Scientist: The target is a cupin domain-containing protein from Actinomycetes: MSTALRTASRSFVSSTATDVGLWEAHPGTDVDVESDEVFVVLTGAGSVSFEDGSSIALRPGVLVRLHEGDRTTWAVAERLRKLYIA

The starting antibody Fv, numbered sequentially along each chain, is: VH: EVHLVESGGALVKPGGSLKLSCAASGFTFSSYSMSWVRQTPDKRLEWVATIFKYNGATYYPDSVKGQFTISRDNAKNTLYLQMSSLKSEDTAMYYCSIFYKRRFLYWGQGTSVTVSS VL: DVLMTQTPLSLPVSLGDQASISCKSSQSLLNFRRPNSLEWYLQKPGQSPKLLVYKISNLESGVPDRFSGSGSGTDFTLKISRVEAEDLGTYYCFQSASYPLAFGGGTKLEIK

Here is the predicted structure of the unmutated complex.
């Protein structure tokens, strides 16, 4: 069963070209069409899966690059926090 | 200076097809996602297609999915919109735009499509 | 789908008046991963639309500070403290939080 993720975010820097901040998601699943982003997982656990069938396990210290237009499925197992640059 | 120039708008009969073009200059075309946005006669604006710079993926609202095809030729700095099975509700001014962080930063002057018997 | 409703449809003003334009979303933008993804565009007579405000309250380069955007959740507002002739045209709000991306129906700012 897929439900929208419950999330929160705090931006430290925001401009036309750049947004840097923290993002948090509670356990759950969701789908999205991504924008350009790089993030590192600070806490929590889950996965992000892509349309080609590949998947990245999310754990503290994992660094991920998302490309604009990526169609993703997020599965958050433990409350996830990430530091992002977008 | 960014320039976007749309062309190919015409009067077509219902059920017809039309291919729009957008000539781009003044920026590195292949580095940007591109969109089509239309403005209907009642002045409402509607996003109709995006082609993403990474891998060339495309996205459409359900209203035109399967009817319109966005494409690009990076060697020619040109964006396209292939429209088929045209209906009267597709009558609009069609704008091409740079799609950046889910915003439409630069818009061309538009090309007019009229679908009428 | 997230739909955007603007009021008023037409806003007649005298030059120098304060103007206020409302935009409401059919569901809270706080429900999405990008909850501040609300923009304003201005289409001046005879021109294409141009980005005016991004992320609710940030003015695009070259936009004078008499413009201000505010709001959260479902209710958003664009204000012009003192309307000038160059401000006339149709204002559109736009949500970029959830696909399909959607514009409001527009508010025409015009001289009484």
């Amino acid at each position: 069963m897929s439900t929208a993720l419950r999330t929160a975010s705090r931006s430290f820097v925001s401009s036309t070209a750049t947004d840097v901040g923290l993002w948090e998601a509670h356990p759950g699943t969701d789908v999205d069409v991504e924008s350009d982003e790089v993030f590192v997982v600070l806490t929590g656990a889950g996965s992000v899966s892509f349309e080609d069938g590949s998947s990245i396990a999310l754990r503290p210290g994992v660094l991920v690059r998302l490309h604009e237009g990526d169609r993703t499925t997020w599965a958050v197992a433990e409350r996830l926090r990430k530091l992002y640059i977008a | 200076e960014v320039h976007l120039v749309e062309s190919g708008g015409a009067l077509v009969k219902p059920g017809g097809s039309l291919k729009l073009s957008c000539a781009a200059s003044g920026f590195t075309f292949s580095s940007y996602s591109m969109s089509w946005v239309r403005q209907t006669p009642d002045k409402r604006l509607e996003w109709v297609a995006t082609i993403f710079k990474y891998n060339g993926a495309t996205y459409y609202p359900d209203s035109v999915k399967g009817q319109f095809t966005i494409s690009r030729d990076n060697a020619k700095n040109t964006l396209y919109l292939q429209m088929s099975s045209l209906k009267s509700e597709d009558t609009a001014m069609y704008y091409c735009s740079i799609f950046y962080k889910r915003r439409f930063l630069y818009w061309g002057q538009g090309t007019s499509v009229t679908v009428s018997s | 789908d997230v739909l955007m409703t603007q009021t008023p449809l037409s806003l007649p003003v005298s030059l120098g008046d304060q103007a206020s334009i409302s935009c409401k979303s059919s569901q809270s933008l706080l429900n999405f991963r990008r909850p501040n993804s609300l923009e304003w565009y201005l289409q001046k007579p005879g021109q294409s639309p141009k980005l005016l405000v991004y992320k609710i309250s940030n003015l695009e380069s070259g936009v004078p500070d008499r413009f201000s955007g505010s709001g959260s959740g479902t209710d958003f507002t664009l204000k012009i403290s003192r309307v000038e002739a160059e401000d006339l045209g149709t204002y559109y709000c736009f949500q970029s939080a959830s696909y399909p991306l959607a514009f409001g129906g527009g508010t025409k700012l015009e001289i009484k």

Colleague: The structures are models, so every binding effect is a prediction, not a measurement.

Scientist: We begin in heavy CDR3, with Y to G at position 100, R to K at 102 and R to A at 103. Y100 packs against target T16 and A17, R102 bonds to target D32 and V33, and R103 to the T16 backbone. How does the bound state respond?

Colleague: It is predicted to be greatly destabilised. G100 only grazes target E68, and the other two lose steady contact, probably leaving the loop poorly anchored.

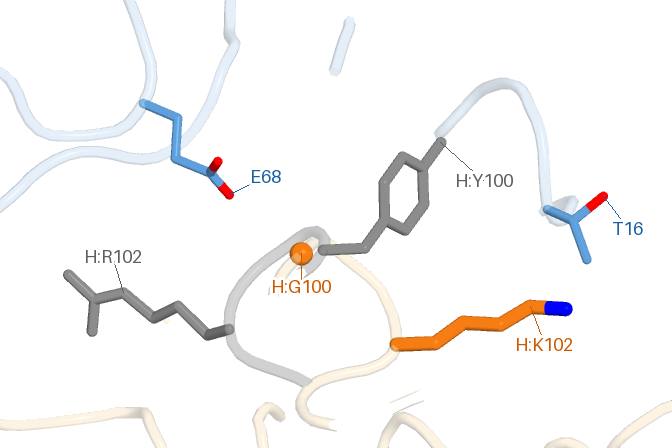
Heavy Y100G and R102K near target T16 and E68, with the old binder overlaid on the new pose, old side chains gray, new ones orange and the target blue. The close-ups each come from a single predicted structure, whose polar contacts are dashed; only those that persist from model to model count as bonds in the text.

Scientist: Heavy CDR2's F52 rests on target V33, E68 and G69. Does F to N at position 52 leave affinity intact?

Colleague: No, predicted affinity drops. N52 hydrogen-bonds to the target E68 backbone, but that seems poor compensation for the ring's packing and heavy K53's lost salt bridge to E68.

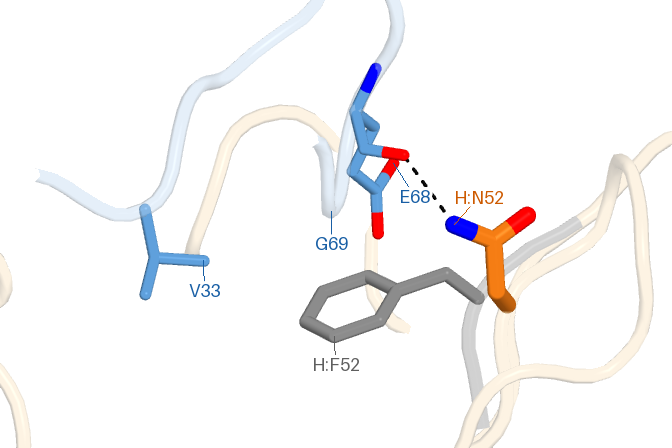
Heavy F52N with target V33, E68 and G69.

Scientist: In light CDR1, take L to H at position 30 and R to H at 33 and 34. L30 has no steady contact. Both arginines pair with target D32 and E34, and R33 also packs on W23 and W74, close to the positive K82. Is binding better than the parent's?

Colleague: Yes, computed binding improves, and this becomes the parent. H30 hydrogen-bonds to target T7, H33 keeps the tryptophan packing, and H34 bonds to D32. The new anchor and less repulsion from K82 may both help, though the replacements aren't separated.

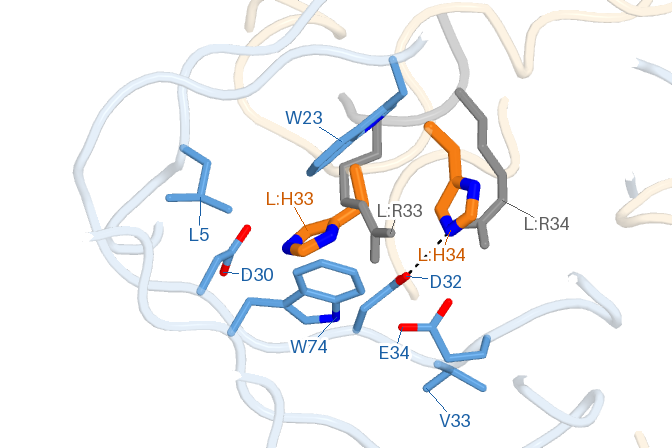
Light R33H and R34H with target W23, D32, E34 and W74.

Scientist: Take heavy Y to F at position 54, heavy F to S at 99 and light L to Y at 29. Y54 packs against target H67, while F99 brushes target E68 and L29 target T7. Does the grip tighten or loosen?

Colleague: It loosens sharply in the model. F54 still meets H67, but S99 and Y29 hold nothing. Those two may support their loops, since heavy R102 and light H30 also lose contacts.

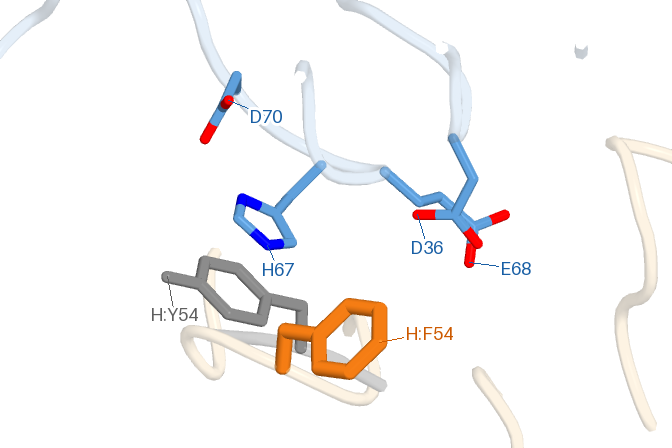
Heavy Y54F with target D36, H67 and E68.

Scientist: Consider heavy Y to F at positions 54 and 59, with light F to M at 32. Y54 contacts target H67, Y59 packs on target V33 and R71 and bonds to R71, and F32's backbone bonds to target T7. Gain or loss?

Colleague: A predicted loss. Those contacts survive except the bond to R71, but light H30 and P35 lose contacts around target T7. M32 may unsettle light CDR1, though it isn't isolated.

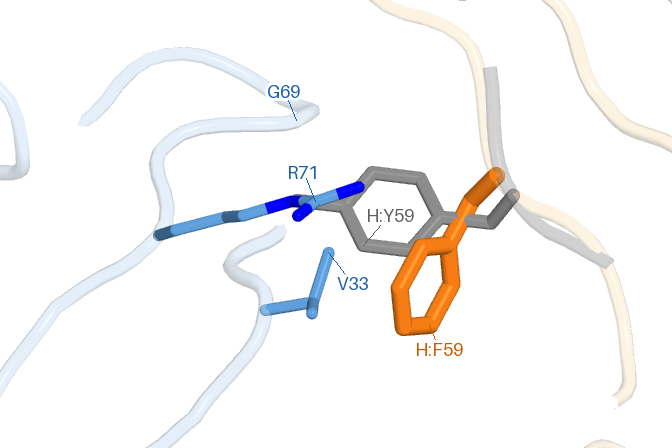
Heavy Y59F with target V33, G69 and R71.

Scientist: Now heavy Y to S at position 59, Y to R at 100 and L to V at 105. Y59 lies against target V33 and R71, and the other two against target T16. What happens to the bound state?

Colleague: The model destabilises it. R100 bonds to the T16 backbone, but S59 scarcely reaches R71 and V105 loses contact. Reduced packing is the likely cost.

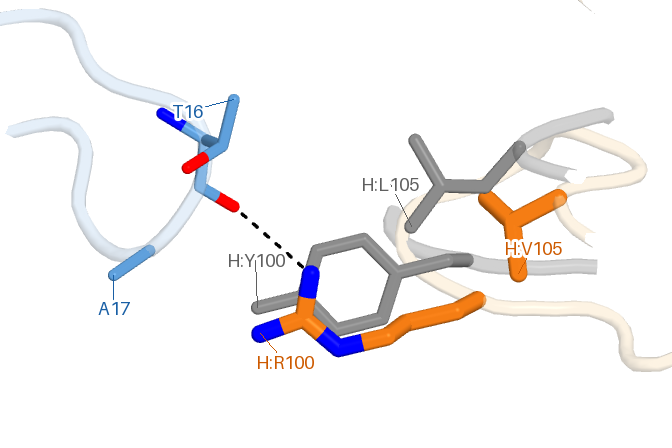
Heavy Y100R and L105V with target T16 and A17.

Scientist: Heavy CDR1's S33 hydrogen-bonds to target E68. Does affinity survive S to N at position 33?

Colleague: It is predicted to fall. N33 keeps that bond, while heavy R102 stops packing on target S35. The larger side chain may crowd its neighbours.

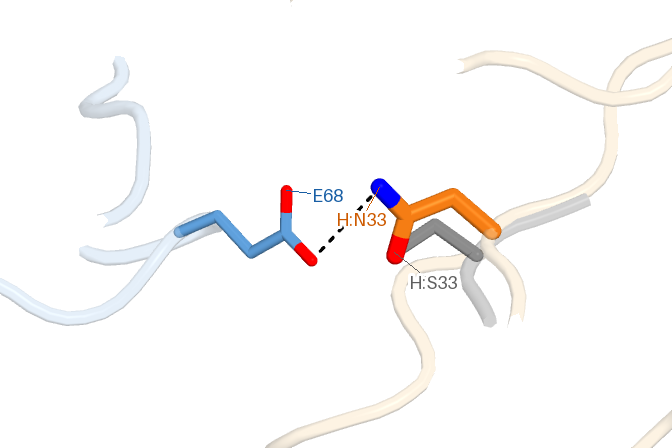
Heavy S33N with target E68.

Scientist: Light P35 sits against target T7, A8 and S9. Does P to R at position 35 improve on the parent?

Colleague: Yes, predicted binding improves, and R35 is carried forward. It still packs on T7 and A8 and hydrogen-bonds to T7's side chain and backbone. Unlike proline, arginine can donate hydrogen bonds, which probably suits this polar strand.

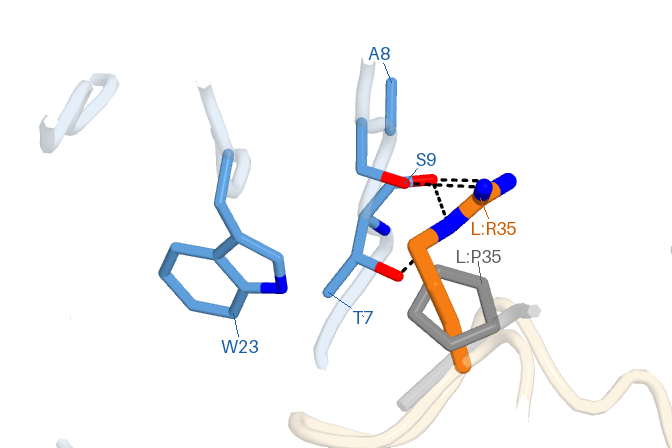
Light P35R with target T7, A8 and S9.

Scientist: Light N31 packs against target A4. Would N to Q at position 31 tighten or loosen the grip?

Colleague: Tighten it, in the prediction, so Q31 joins the parent. It still touches A4, while light H33 gains a backbone bond to target D32 and light F32 loses one to T7. The contacts don't clearly explain the gain.

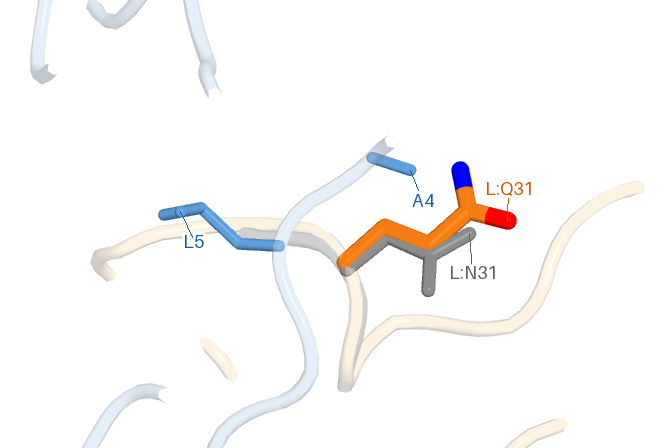
Light N31Q with target A4 and L5.

Scientist: Is heavy Y to D at position 54, where the ring meets target H67, a gain or a loss?

Colleague: Neither, by the model, so the parent stays. D54 gives up the packing and sits near the like-charged target D36, suggesting this position contributes little.

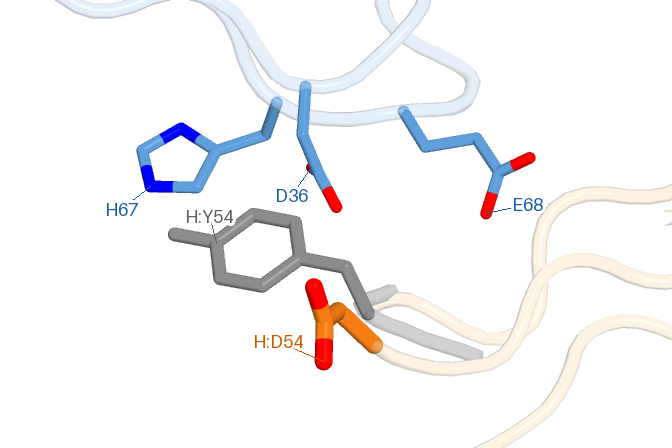
Heavy Y54D with target D36, H67 and E68.

Scientist: Take heavy R to G at position 102, light Q to I at 31 and light R to G at 35. R102 bonds to target V33 and S35, Q31 touches target A4, and R35 holds target T7 through S9. How does the bound state fare?

Colleague: It is heavily destabilised in the model. Both glycines lose contact, I31 only skims target T7 and D32, and light H30 releases T7. Stripping anchors from both chains is the probable cause.

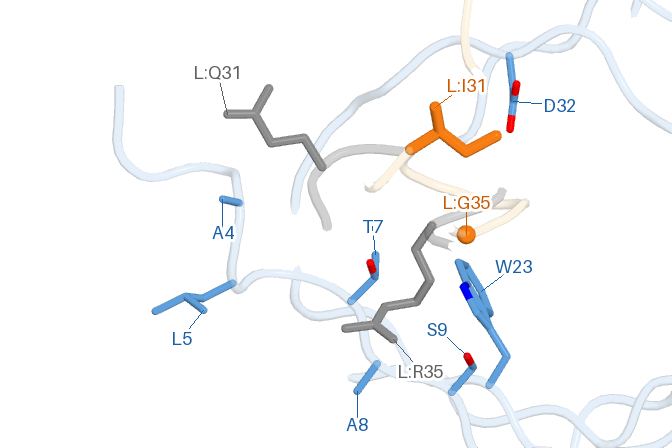
Light Q31I and R35G with target A4, T7, A8 and S9.

Scientist: Next are light H to N at position 30, H to R at 34 and Y to Q at 54. H30 bonds to target T7 and H34 to target E34. Framework Y54 packs on target S15 and T16 and bonds to T16's backbone. Is affinity preserved?

Colleague: No, predicted affinity falls steeply. N30 and R34 make no steady contact, and Q54 keeps only the T16 packing. Any of these losses could contribute.

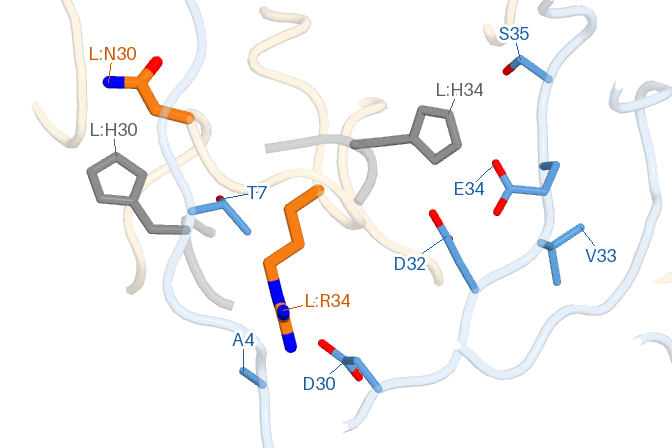
Light H30N and H34R with target T7, D32 and E34.

Scientist: Light CDR3's A97 just grazes target D32. Does A to T at position 97 beat the parent?

Colleague: No, computed binding declines greatly. T97 has no steady contact, and light H30, light Q31 and heavy R102 all lose interactions. A branched side chain may disturb the neighbouring loops.

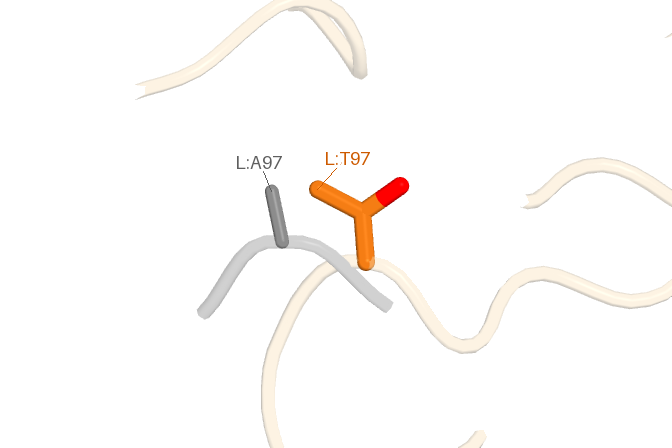
Light A97T, with no target residue close enough to draw.

Scientist: Heavy Y59 now packs on target V33 and bonds to the G69 backbone. Would Y to F at position 59 alone tighten or loosen the grip?

Colleague: Neither, the model suggests, and the parent stays. F59 loses the bond but packs on target V33 and R71, so the hydroxyl appears dispensable.

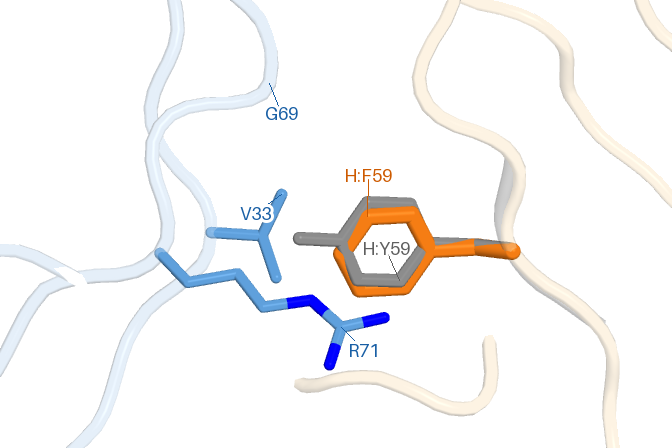
Heavy Y59F with target V33, G69 and R71.

Scientist: Light H34 hydrogen-bonds to target E34. Is H to R at position 34 alone a gain or a loss?

Colleague: A large predicted loss, although R34 forms salt bridges with target E34 and E37. Light H33 loses its backbone bond to target D32, so arginine may distort the loop, but the contacts don't explain so large a drop.

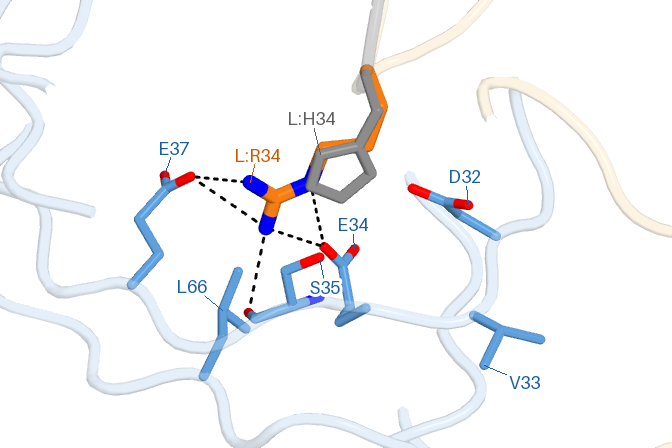
Light H34R with target D32, E34, S35 and E37.

Scientist: What does heavy S to G at position 33, the serine bonded to target E68, do to the bound state?

Colleague: Predicted stability is about unchanged, so S33 stays. G33 only brushes E68. Given the asparagine result, small size seems to matter more than the bond.

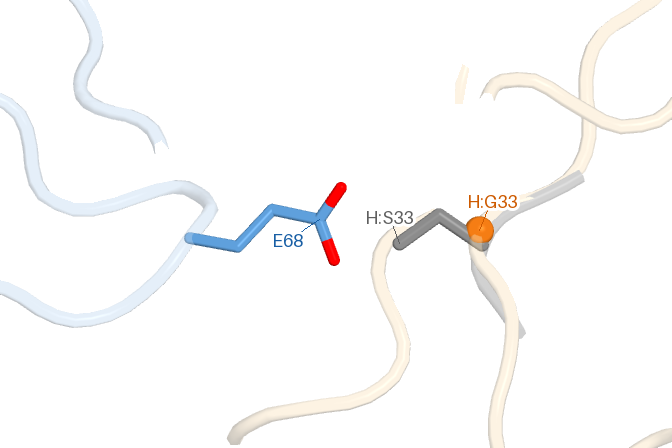
Heavy S33G with target E68.

Scientist: Which design comes out best?

Colleague: The one with light H30, Q31, H33, H34 and R35 and an unchanged heavy chain, predicted to bind far better than the start: VH: EVHLVESGGALVKPGGSLKLSCAASGFTFSSYSMSWVRQTPDKRLEWVATIFKYNGATYYPDSVKGQFTISRDNAKNTLYLQMSSLKSEDTAMYYCSIFYKRRFLYWGQGTSVTVSS VL: DVLMTQTPLSLPVSLGDQASISCKSSQSLHQFHHRNSLEWYLQKPGQSPKLLVYKISNLESGVPDRFSGSGSGTDFTLKISRVEAEDLGTYYCFQSASYPLAFGGGTKLEIK

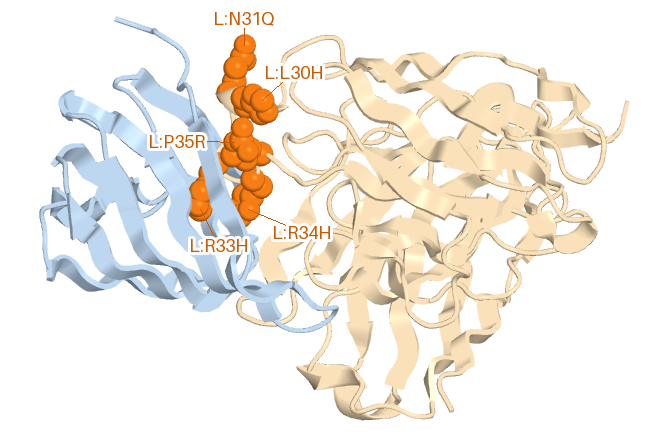
The final complex, with the target pale blue, the binder pale orange and changed side chains as orange spheres.

Scientist: What does this target want from a binder?

Colleague: The predictions favor a light CDR1 that hydrogen-bonds to the target's T7 strand through H30 and R35, with glutamine at 31 and histidines at 33 and 34 facing target W23, W74 and the acidic patch around E34. They favor an aromatic heavy 52 over target V33, E68 and G69. Grouped replacements also suggest keeping rings at heavy 59, heavy 100 and light 54, and arginines at heavy 102 and 103.

Heavy 54 looks tolerant. Avoid enlarging heavy 33 or light 97, trimming heavy CDR3's side chains, or placing arginine at light 34, where extra salt bridges come with weaker predicted binding.